# Mutating an antibody Fv against a HEPN domain-containing protein

The target was a HEPN domain-containing protein from Cyanobacteriota: MTPEQQRLLEKAERSLQAAEELNQKGFAEFAASRGYYAMFYIATAFLEGEGLAYSKHSAVIAAFGERFARPQRVPREFHRYLIDAERTRLRGDYNTDPNITQADADQIIQRTIEILNFAKANIDSLSP

The starting Fv, numbered sequentially along each chain, was: VH: EVQLVQSGAEVKKPGESLKISCKGSGYTFTSGNIGWVRQMPGKGLEWMGIIFTGIPFTRYSPSFQGQVTISADKSITTAYLQWSSLKASDTAMYYCARDYYSEDVDGLDLWGQGTLVTVSS VL: DIVMTQTPLSSPVTLGQPASISCRSSQSLVFWLGIILLSWLQQRPGQPPRLLIYEGSNRVSGVPDRFSGSGAGTDFTLKISRVEAEDVGVYYCMQQFESPATFGGGTKVEIK

Predicted complex (target, then binder):
Amino acid sequence: MTPEQQRLLEKAERSLQAAEELNQKGFAEFAASRGYYAMFYIATAFLEGEGLAYSKHSAVIAAFGERFARPQRVPREFHRYLIDAERTRLRGDYNTDPNITQADADQIIQRTIEILNFAKANIDSLSP
Amino acid sequence: EVQLVQSGAEVKKPGESLKISCKGSGYTFTSGNIGWVRQMPGKGLEWMGIIFTGIPFTRYSPSFQGQVTISADKSITTAYLQWSSLKASDTAMYYCARDYYSEDVDGLDLWGQGTLVTVSS
Amino acid sequence: DIVMTQTPLSSPVTLGQPASISCRSSQSLVFWLGIILLSWLQQRPGQPPRLLIYEGSNRVSGVPDRFSGSGAGTDFTLKISRVEAEDVGVYYCMQQFESPATFGGGTKVEIK
Repeated sequence: MTPEQQRLLEKAERSLQAAEELNQKGFAEFAASRGYYAMFYIATAFLEGEGLAYSKHSAVIAAFGERFARPQRVPREFHRYLIDAERTRLRGDYNTDPNITQADADQIIQRTIEILNFAKANIDSLSP
Repeated sequence: EVQLVQSGAEVKKPGESLKISCKGSGYTFTSGNIGWVRQMPGKGLEWMGIIFTGIPFTRYSPSFQGQVTISADKSITTAYLQWSSLKASDTAMYYCARDYYSEDVDGLDLWGQGTLVTVSS
Repeated sequence: DIVMTQTPLSSPVTLGQPASISCRSSQSLVFWLGIILLSWLQQRPGQPPRLLIYEGSNRVSGVPDRFSGSGAGTDFTLKISRVEAEDVGVYYCMQQFESPATFGGGTKVEIK
């Protein structure tokens, strides 16, 4: 694991912790946003192991899908989880009545836990 | 020749253990994952689970979680399906299949010949 | 779990005539960039399944061009333009959009 990969996974873990606290306090839309960023940092950490970096969220999501999910180097549902989480975040950012429930945020949190645990266990095995 | 070759048919009694094998040859074993599929007599196909051959990761269908163990030994390019205690309802044909992605194919592109497991008292 | 529903259960067809097999999923199988994670398998009598169509419409190398897959979203079709004797068997749709992967119930194609 490179130092940058480790920093990204640590940032993902901190974002996940923030998501859990926000959801417990009834701030579901903000919890969903923090959960998305945790997944985003994990995807960025995988791409860092390939020597790739991107400035746009859409490029990170696209590259993670193409390089890891589509060839089944990781479970394909992880790419869908990231896409679903981004859509939920965007709904919260652009909608004055986003209808994001505590249960919606909890799903994102559980999916983030799954991806983070997978990354911690396997990211070194996926390095070139 | 690219192939998956499964171990031979088994006749067992309820309560016995069993481990059947699926050996891949003619390709890089870690380039594709190995799934297991059950076909009960006269019935359709059921996905049991998959083992990732490039990393130590296995996923089971909820219907089979805790009922079987899927494993692999990369050094001999072999995947396994095993039961600790067989039931008569485990009587079925069991297939292994490679789950492969390339520019030319995506999916269960290579199948073993099947292993018939018969469990009877 | 994604439920895959196939119709018809049985399709008796006159030799040389077309057959059409329908598959419906309980949710969309469209992955990123429009990729459809739907496959069609053929199981001839006494044989293991074999992959015919991947990603909704792509034929595997060596599959005759009389087989075609189409569809979008939740509704998919496998067509055999001119059924031959060797096409007898059971056809399954399969999704790999999410775990667990799931199969349709199968459609038996037979010569009448």

All structures and effects on binding were computed with a model rather than measured.

## Round 1: Heavy-chain I55Y

The CDR-H2 mutation I55Y sharply decreased predicted affinity. In the parent, heavy-chain Ile55 lay against the target's helical residues Phe118, Asn122, Ser125 and Leu126. The variant could not be placed reliably on the target, so crowding by the larger ring was only a possible explanation. Isoleucine was kept.

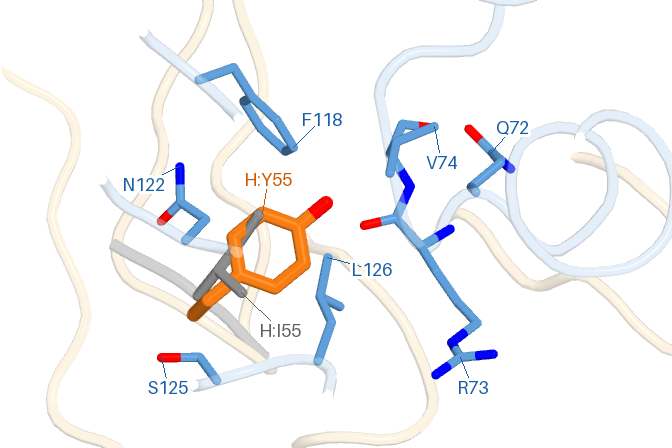
Heavy-chain I55Y overlaid on the parent's pose near target Phe118, Asn122, Ser125 and Leu126, with the old side chain gray, the new one orange and target residues blue. Dashes in these pictures mark polar contacts in a single prediction; the text follows the consensus of the predictions, so the two can differ.

## Round 2: Light-chain I35L

In CDR-L1, I35L was predicted to be neutral and was not adopted. Both isomers rested against target Arg70, suggesting that this contact was insensitive to where the side chain branched.

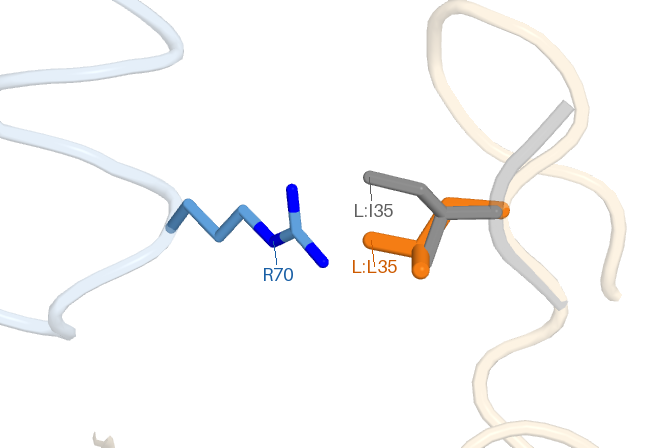
Light-chain I35L beside target Arg70.

## Round 3: Light-chain F31A

Computed binding hardly moved with F31A in CDR-L1. Alanine gave up the ring's contact with target His79, while neighbouring light-chain Trp32 exchanged target Ala62 for Arg70 and Arg76. Either the phenylalanine contributed little or this rearrangement compensated. The parent stayed.

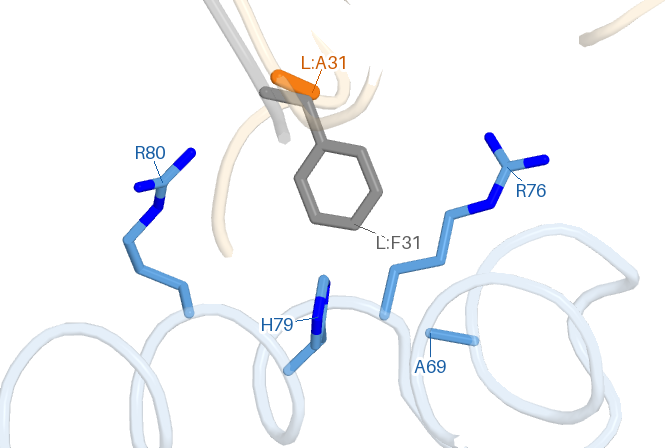
Light-chain F31A with target Ala69, Arg76, His79 and Arg80.

## Round 4: Heavy-chain G54E and D99S

Together, G54E in CDR-H2 and D99S in CDR-H3 made the modelled interaction much stronger, and both entered the parent. Heavy-chain Gly54 had made no lasting contact, whereas glutamate formed a salt bridge with target Arg73 and packed against Leu126. Serine preserved the aspartate's hydrogen bond to target Gln72.

Elsewhere, light-chain Phe31 reached target Ala69, and light-chain Gln96 and Ser99 gained backbone hydrogen bonds to target Arg76 and Glu77, respectively. The new charge pair was a plausible contributor, but neither mutation was tested alone.

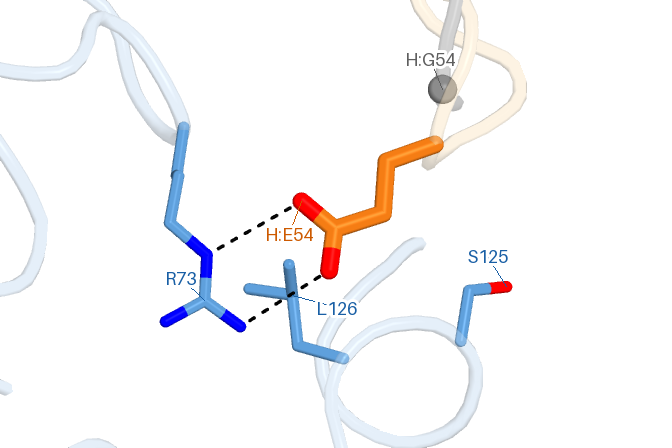
Heavy-chain G54E with target Arg73, Ser125 and Leu126.

## Round 5: Heavy-chain F52Y

Predicted affinity increased with F52Y in CDR-H2, which was carried forward. Both rings lay along the target loop from Gln72 to Pro75, so the contacts did not explain the gain. A hydroxyl may have suited the loop's polar surroundings, although no new hydrogen bond appeared.

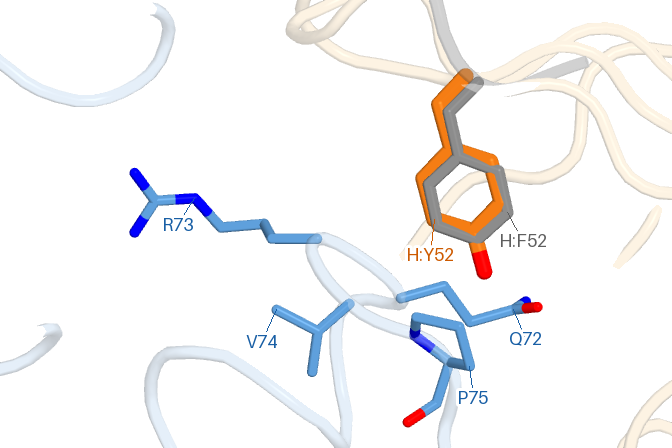
Heavy-chain F52Y with target Gln72, Arg73, Val74 and Pro75.

## Round 6: Heavy-chain P56H and R59K

The CDR-H2 pair P56H and R59K left predicted binding essentially unchanged, and neither was kept. Heavy-chain Pro56 had grazed target Asn122 and Ser125, and histidine found no stable partner. Heavy-chain Arg59 had formed salt bridges with target Glu77 and Glu114, whereas lysine held only the latter. The bridge to target Glu77 therefore seemed dispensable in this combination.

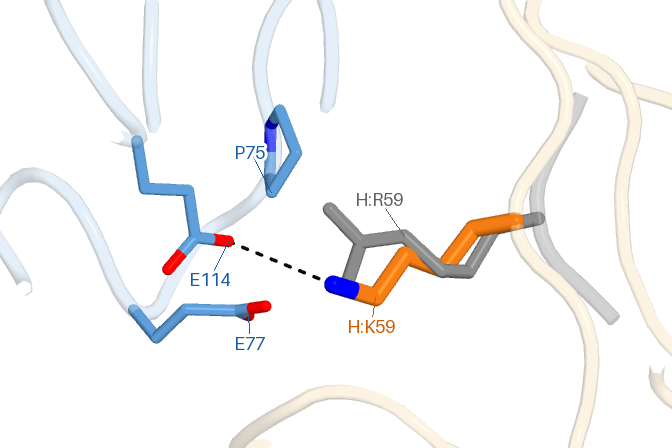
Heavy-chain R59K with target Pro75, Glu77 and Glu114.

## Round 7: Light-chain L33K

L33K in CDR-L1 was predicted to be neutral, leaving the parent in place. Neither side chain engaged the target consistently, which probably explained why replacing a hydrophobic group with a charge mattered so little.

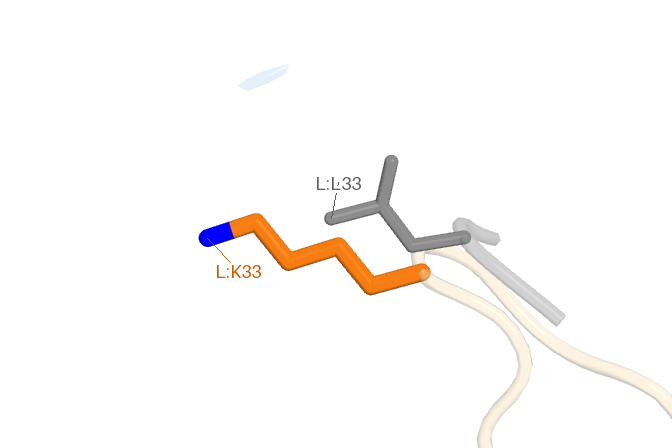
Light-chain L33K, with no target residue near enough to be drawn.

## Round 8: Heavy-chain E54Y and F57I

Computed binding went down steeply when E54Y and F57I were combined in CDR-H2, and both were discarded. Tyrosine lost the glutamate's salt bridge to target Arg73 and only brushed the surface. Isoleucine kept the phenylalanine's contact with target Phe118 but no longer reached Pro75. Lost charge pairing, reduced packing or both could have been responsible.

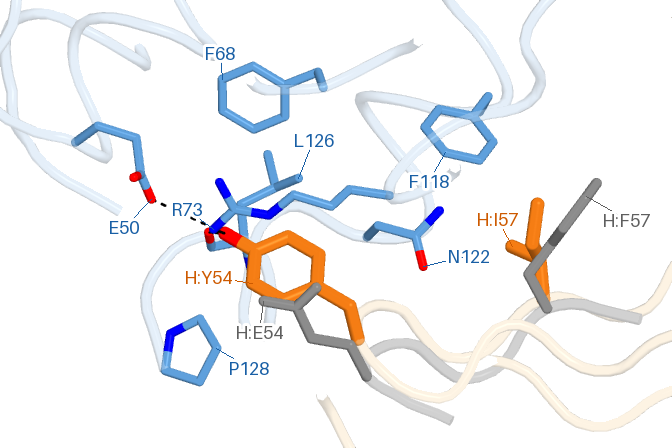
Heavy-chain E54Y and F57I amid target residues including Arg73, Phe118, Asn122 and Leu126.

## Round 9: Heavy-chain S99H and light-chain E55W

With S99H in CDR-H3 and E55W in CDR-L2, the modelled interaction got weaker, so the parent stood. Histidine kept the hydrogen bond to target Gln72 and added packing there, but tryptophan replaced a salt bridge to target Arg70 with a glancing contact. Light-chain Gln96 also lost its backbone hydrogen bond to target Arg76, and CDR-L1 packing shifted. The cost could not be assigned to either mutation.

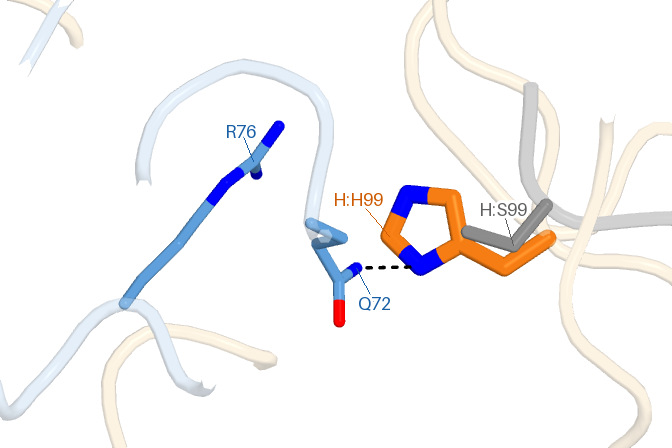
Heavy-chain S99H with target Gln72 and Arg76.

## Round 10: Light-chain F31W

F31W in CDR-L1 was predicted to be beneficial and joined the parent. Light-chain Phe31 had by now been touching target Ala69, Arg70 and His79. Tryptophan retained these, reached target Arg76 and hydrogen-bonded to His79.

Its larger ring system and indole NH apparently outweighed losses elsewhere: the salt bridge from light-chain Glu55 to target Arg70, the hydrogen bond from light-chain Gln96 to target Arg76, and the packing of heavy-chain Tyr52 against target Gln72.

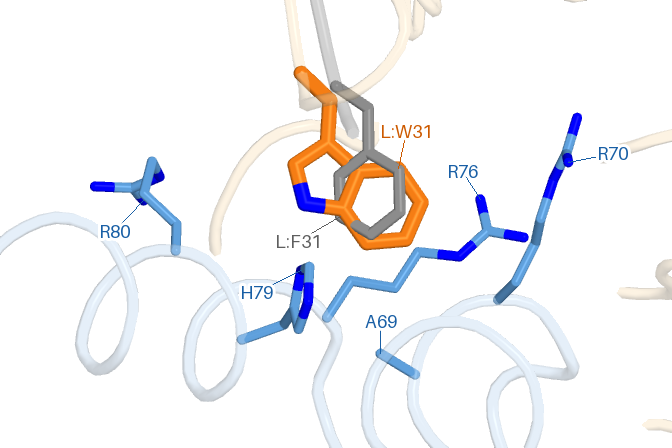
Light-chain F31W with target Ala69, Arg70, Arg76, His79 and Arg80.

## Round 11: Heavy-chain I55L

Predicted affinity held steady with I55L in CDR-H2, which was not retained. Leucine lost target Ser125 but still covered Phe118, Asn122 and Leu126. This patch seemed to accept another aliphatic residue more readily than the tyrosine of round 1.

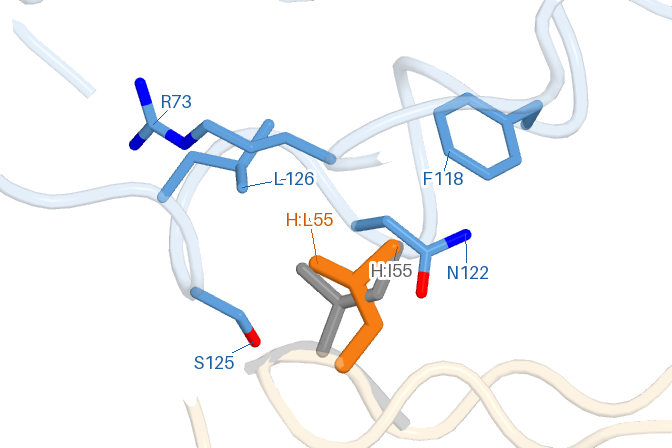
Heavy-chain I55L with target Arg73, Phe118, Asn122, Ser125 and Leu126.

## Round 12: Heavy-chain E54Y and light-chain W32V

Pairing E54Y in CDR-H2 with W32V in CDR-L1 made predicted binding far weaker, and the pair was dropped. Tyrosine lay against target Ser125 and Leu126 but again forfeited the bridge to Arg73. Light-chain Trp32 had spanned target Ala62, Gly65, Glu66, His79 and Ile83, of which the small valine reached only His79. Either loss could have mattered, and since E54Y never appeared alone, its share remained uncertain.

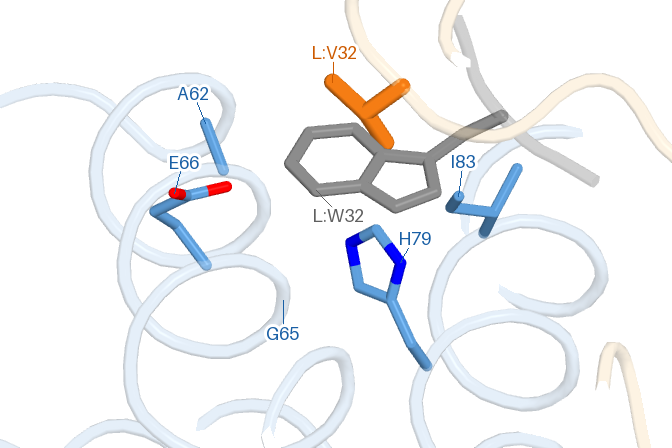
Light-chain W32V with target Ala62, Gly65, Glu66, His79 and Ile83.

## Round 13: Light-chain W31I and L37E

The CDR-L1 combination of W31I and L37E was predicted to be deleterious and was set aside. Isoleucine kept only target Arg70, losing the tryptophan's broader packing and its hydrogen bond to target His79. Glutamate formed a salt bridge with target Arg76, which leucine had merely skimmed, and light-chain Glu55 regained its bridge to target Arg70. These charge pairs may have failed to offset the missing indole, or the new glutamate may have carried its own desolvation cost.

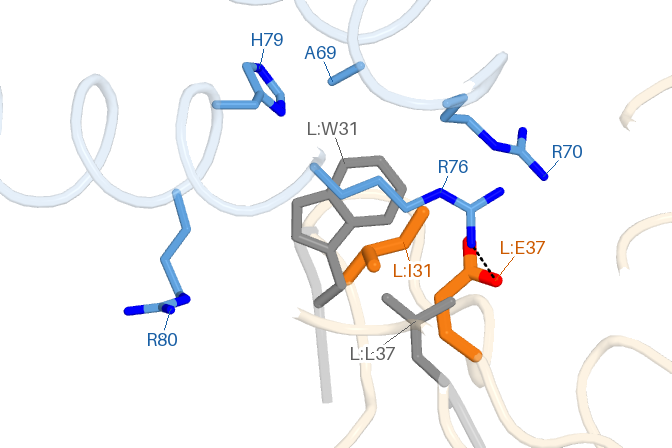
Light-chain W31I and L37E with target Ala69, Arg70, Arg76, His79 and Arg80.

## Round 14: Heavy-chain Y101E

Y101E in CDR-H3 left computed binding about level, and tyrosine stayed. It had hydrogen-bonded to target Arg70 and rested against both Arg70 and Pro71. Glutamate lost the proline contact but packed against the arginine and formed a salt bridge with it, while light-chain Ile35 lost touch with that residue. Gains and losses appeared to cancel.

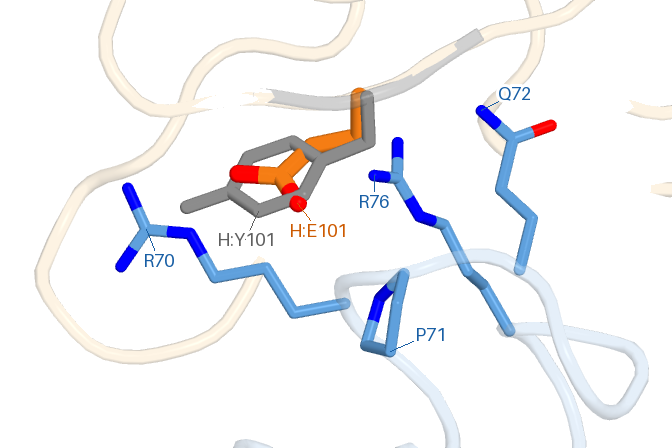
Heavy-chain Y101E with target Arg70, Pro71, Gln72 and Arg76.

## Round 15: Heavy-chain I55V and P56L

The modelled interaction was much the same after I55V and P56L in CDR-H2, so neither was adopted. Valine preserved the isoleucine's contacts with target Phe118, Asn122, Ser125 and Leu126, consistent with a tolerance for aliphatic residues. Leucine made no persistent contact in place of the proline's marginal ones.

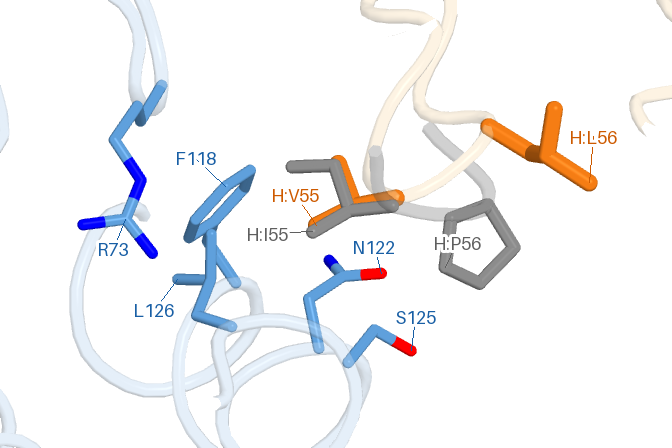
Heavy-chain I55V and P56L with target Phe118, Asn122, Ser125 and Leu126.

## Round 16: Light-chain F97Y

In CDR-L3, F97Y had no clear effect on predicted affinity and was not kept. Both rings lay against target Arg80, and tyrosine added a hydrogen bond to it. That bond may have offered little over the ones both groups could make with water.

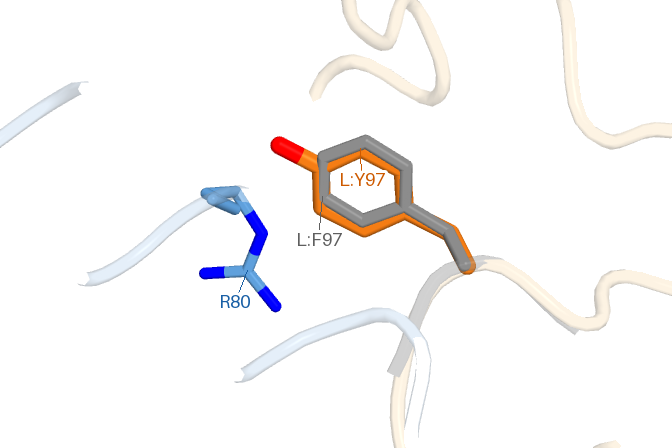
Light-chain F97Y beside target Arg80.

## Round 17: Heavy-chain Y52D

Predicted binding was much weaker with Y52D in CDR-H2, and the parent was retained. Tyrosine had covered target Arg73, Val74 and Pro75, whereas aspartate scarcely reached Arg73. Heavy-chain Glu54 also lost its contacts with target Arg73 and Leu126, suggesting that the ring both supplied packing and helped position the glutamate.

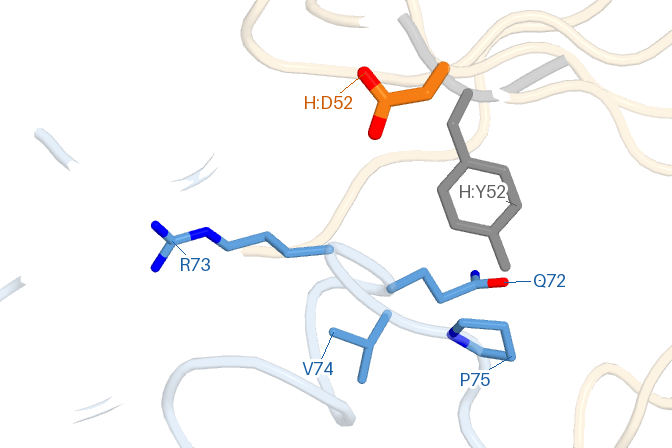
Heavy-chain Y52D with target Gln72, Arg73, Val74 and Pro75.

## The final design and the target's preferences

The best design carried heavy-chain F52Y, G54E and D99S with light-chain F31W, and its predicted binding was far stronger than that of the starting Fv.

Its sequence was: VH: EVQLVQSGAEVKKPGESLKISCKGSGYTFTSGNIGWVRQMPGKGLEWMGIIYTEIPFTRYSPSFQGQVTISADKSITTAYLQWSSLKASDTAMYYCARSYYSEDVDGLDLWGQGTLVTVSS VL: DIVMTQTPLSSPVTLGQPASISCRSSQSLVWWLGIILLSWLQQRPGQPPRLLIYEGSNRVSGVPDRFSGSGAGTDFTLKISRVEAEDVGVYYCMQQFESPATFGGGTKVEIK

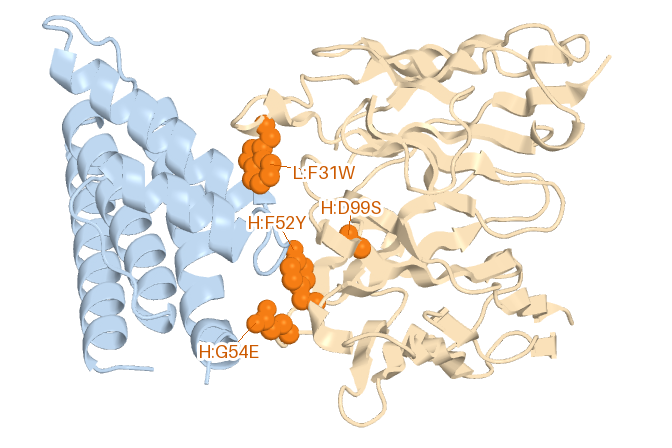
The final complex, with the target pale blue, the binder pale orange and side chains that differ from the start as orange spheres.

On the heavy chain, the predictions favored an aromatic ring at position 52, tyrosine over phenylalanine, against the target's Arg73 to Pro75 loop. They also favored heavy-chain Glu54 together with Ser99, facing target Arg73 and Gln72, and an aliphatic residue at heavy-chain position 55 beside target Phe118 and Leu126. Heavy-chain Phe57 extended this packing, while heavy-chain Arg59 paired with target Glu77 and Glu114, and the unmutated heavy-chain Asp106 with target Arg76. Either tyrosine or glutamate at heavy-chain position 101 suited target Arg70.

On the light chain, the predictions favored tryptophans at positions 31 and 32, spread over the helical surface around target His79. An aromatic residue at light-chain position 97 and the unmutated Glu98 beside it engaged target Arg80.

The models disfavored tyrosine at heavy-chain position 55, aspartate at heavy-chain position 52, and heavy-chain S99H combined with light-chain E55W. They also disfavored every pair that removed heavy-chain Glu54 or either CDR-L1 tryptophan. An added hydrogen bond or salt bridge did not reliably increase predicted affinity, which was highest when complementary charges accompanied broad aromatic packing.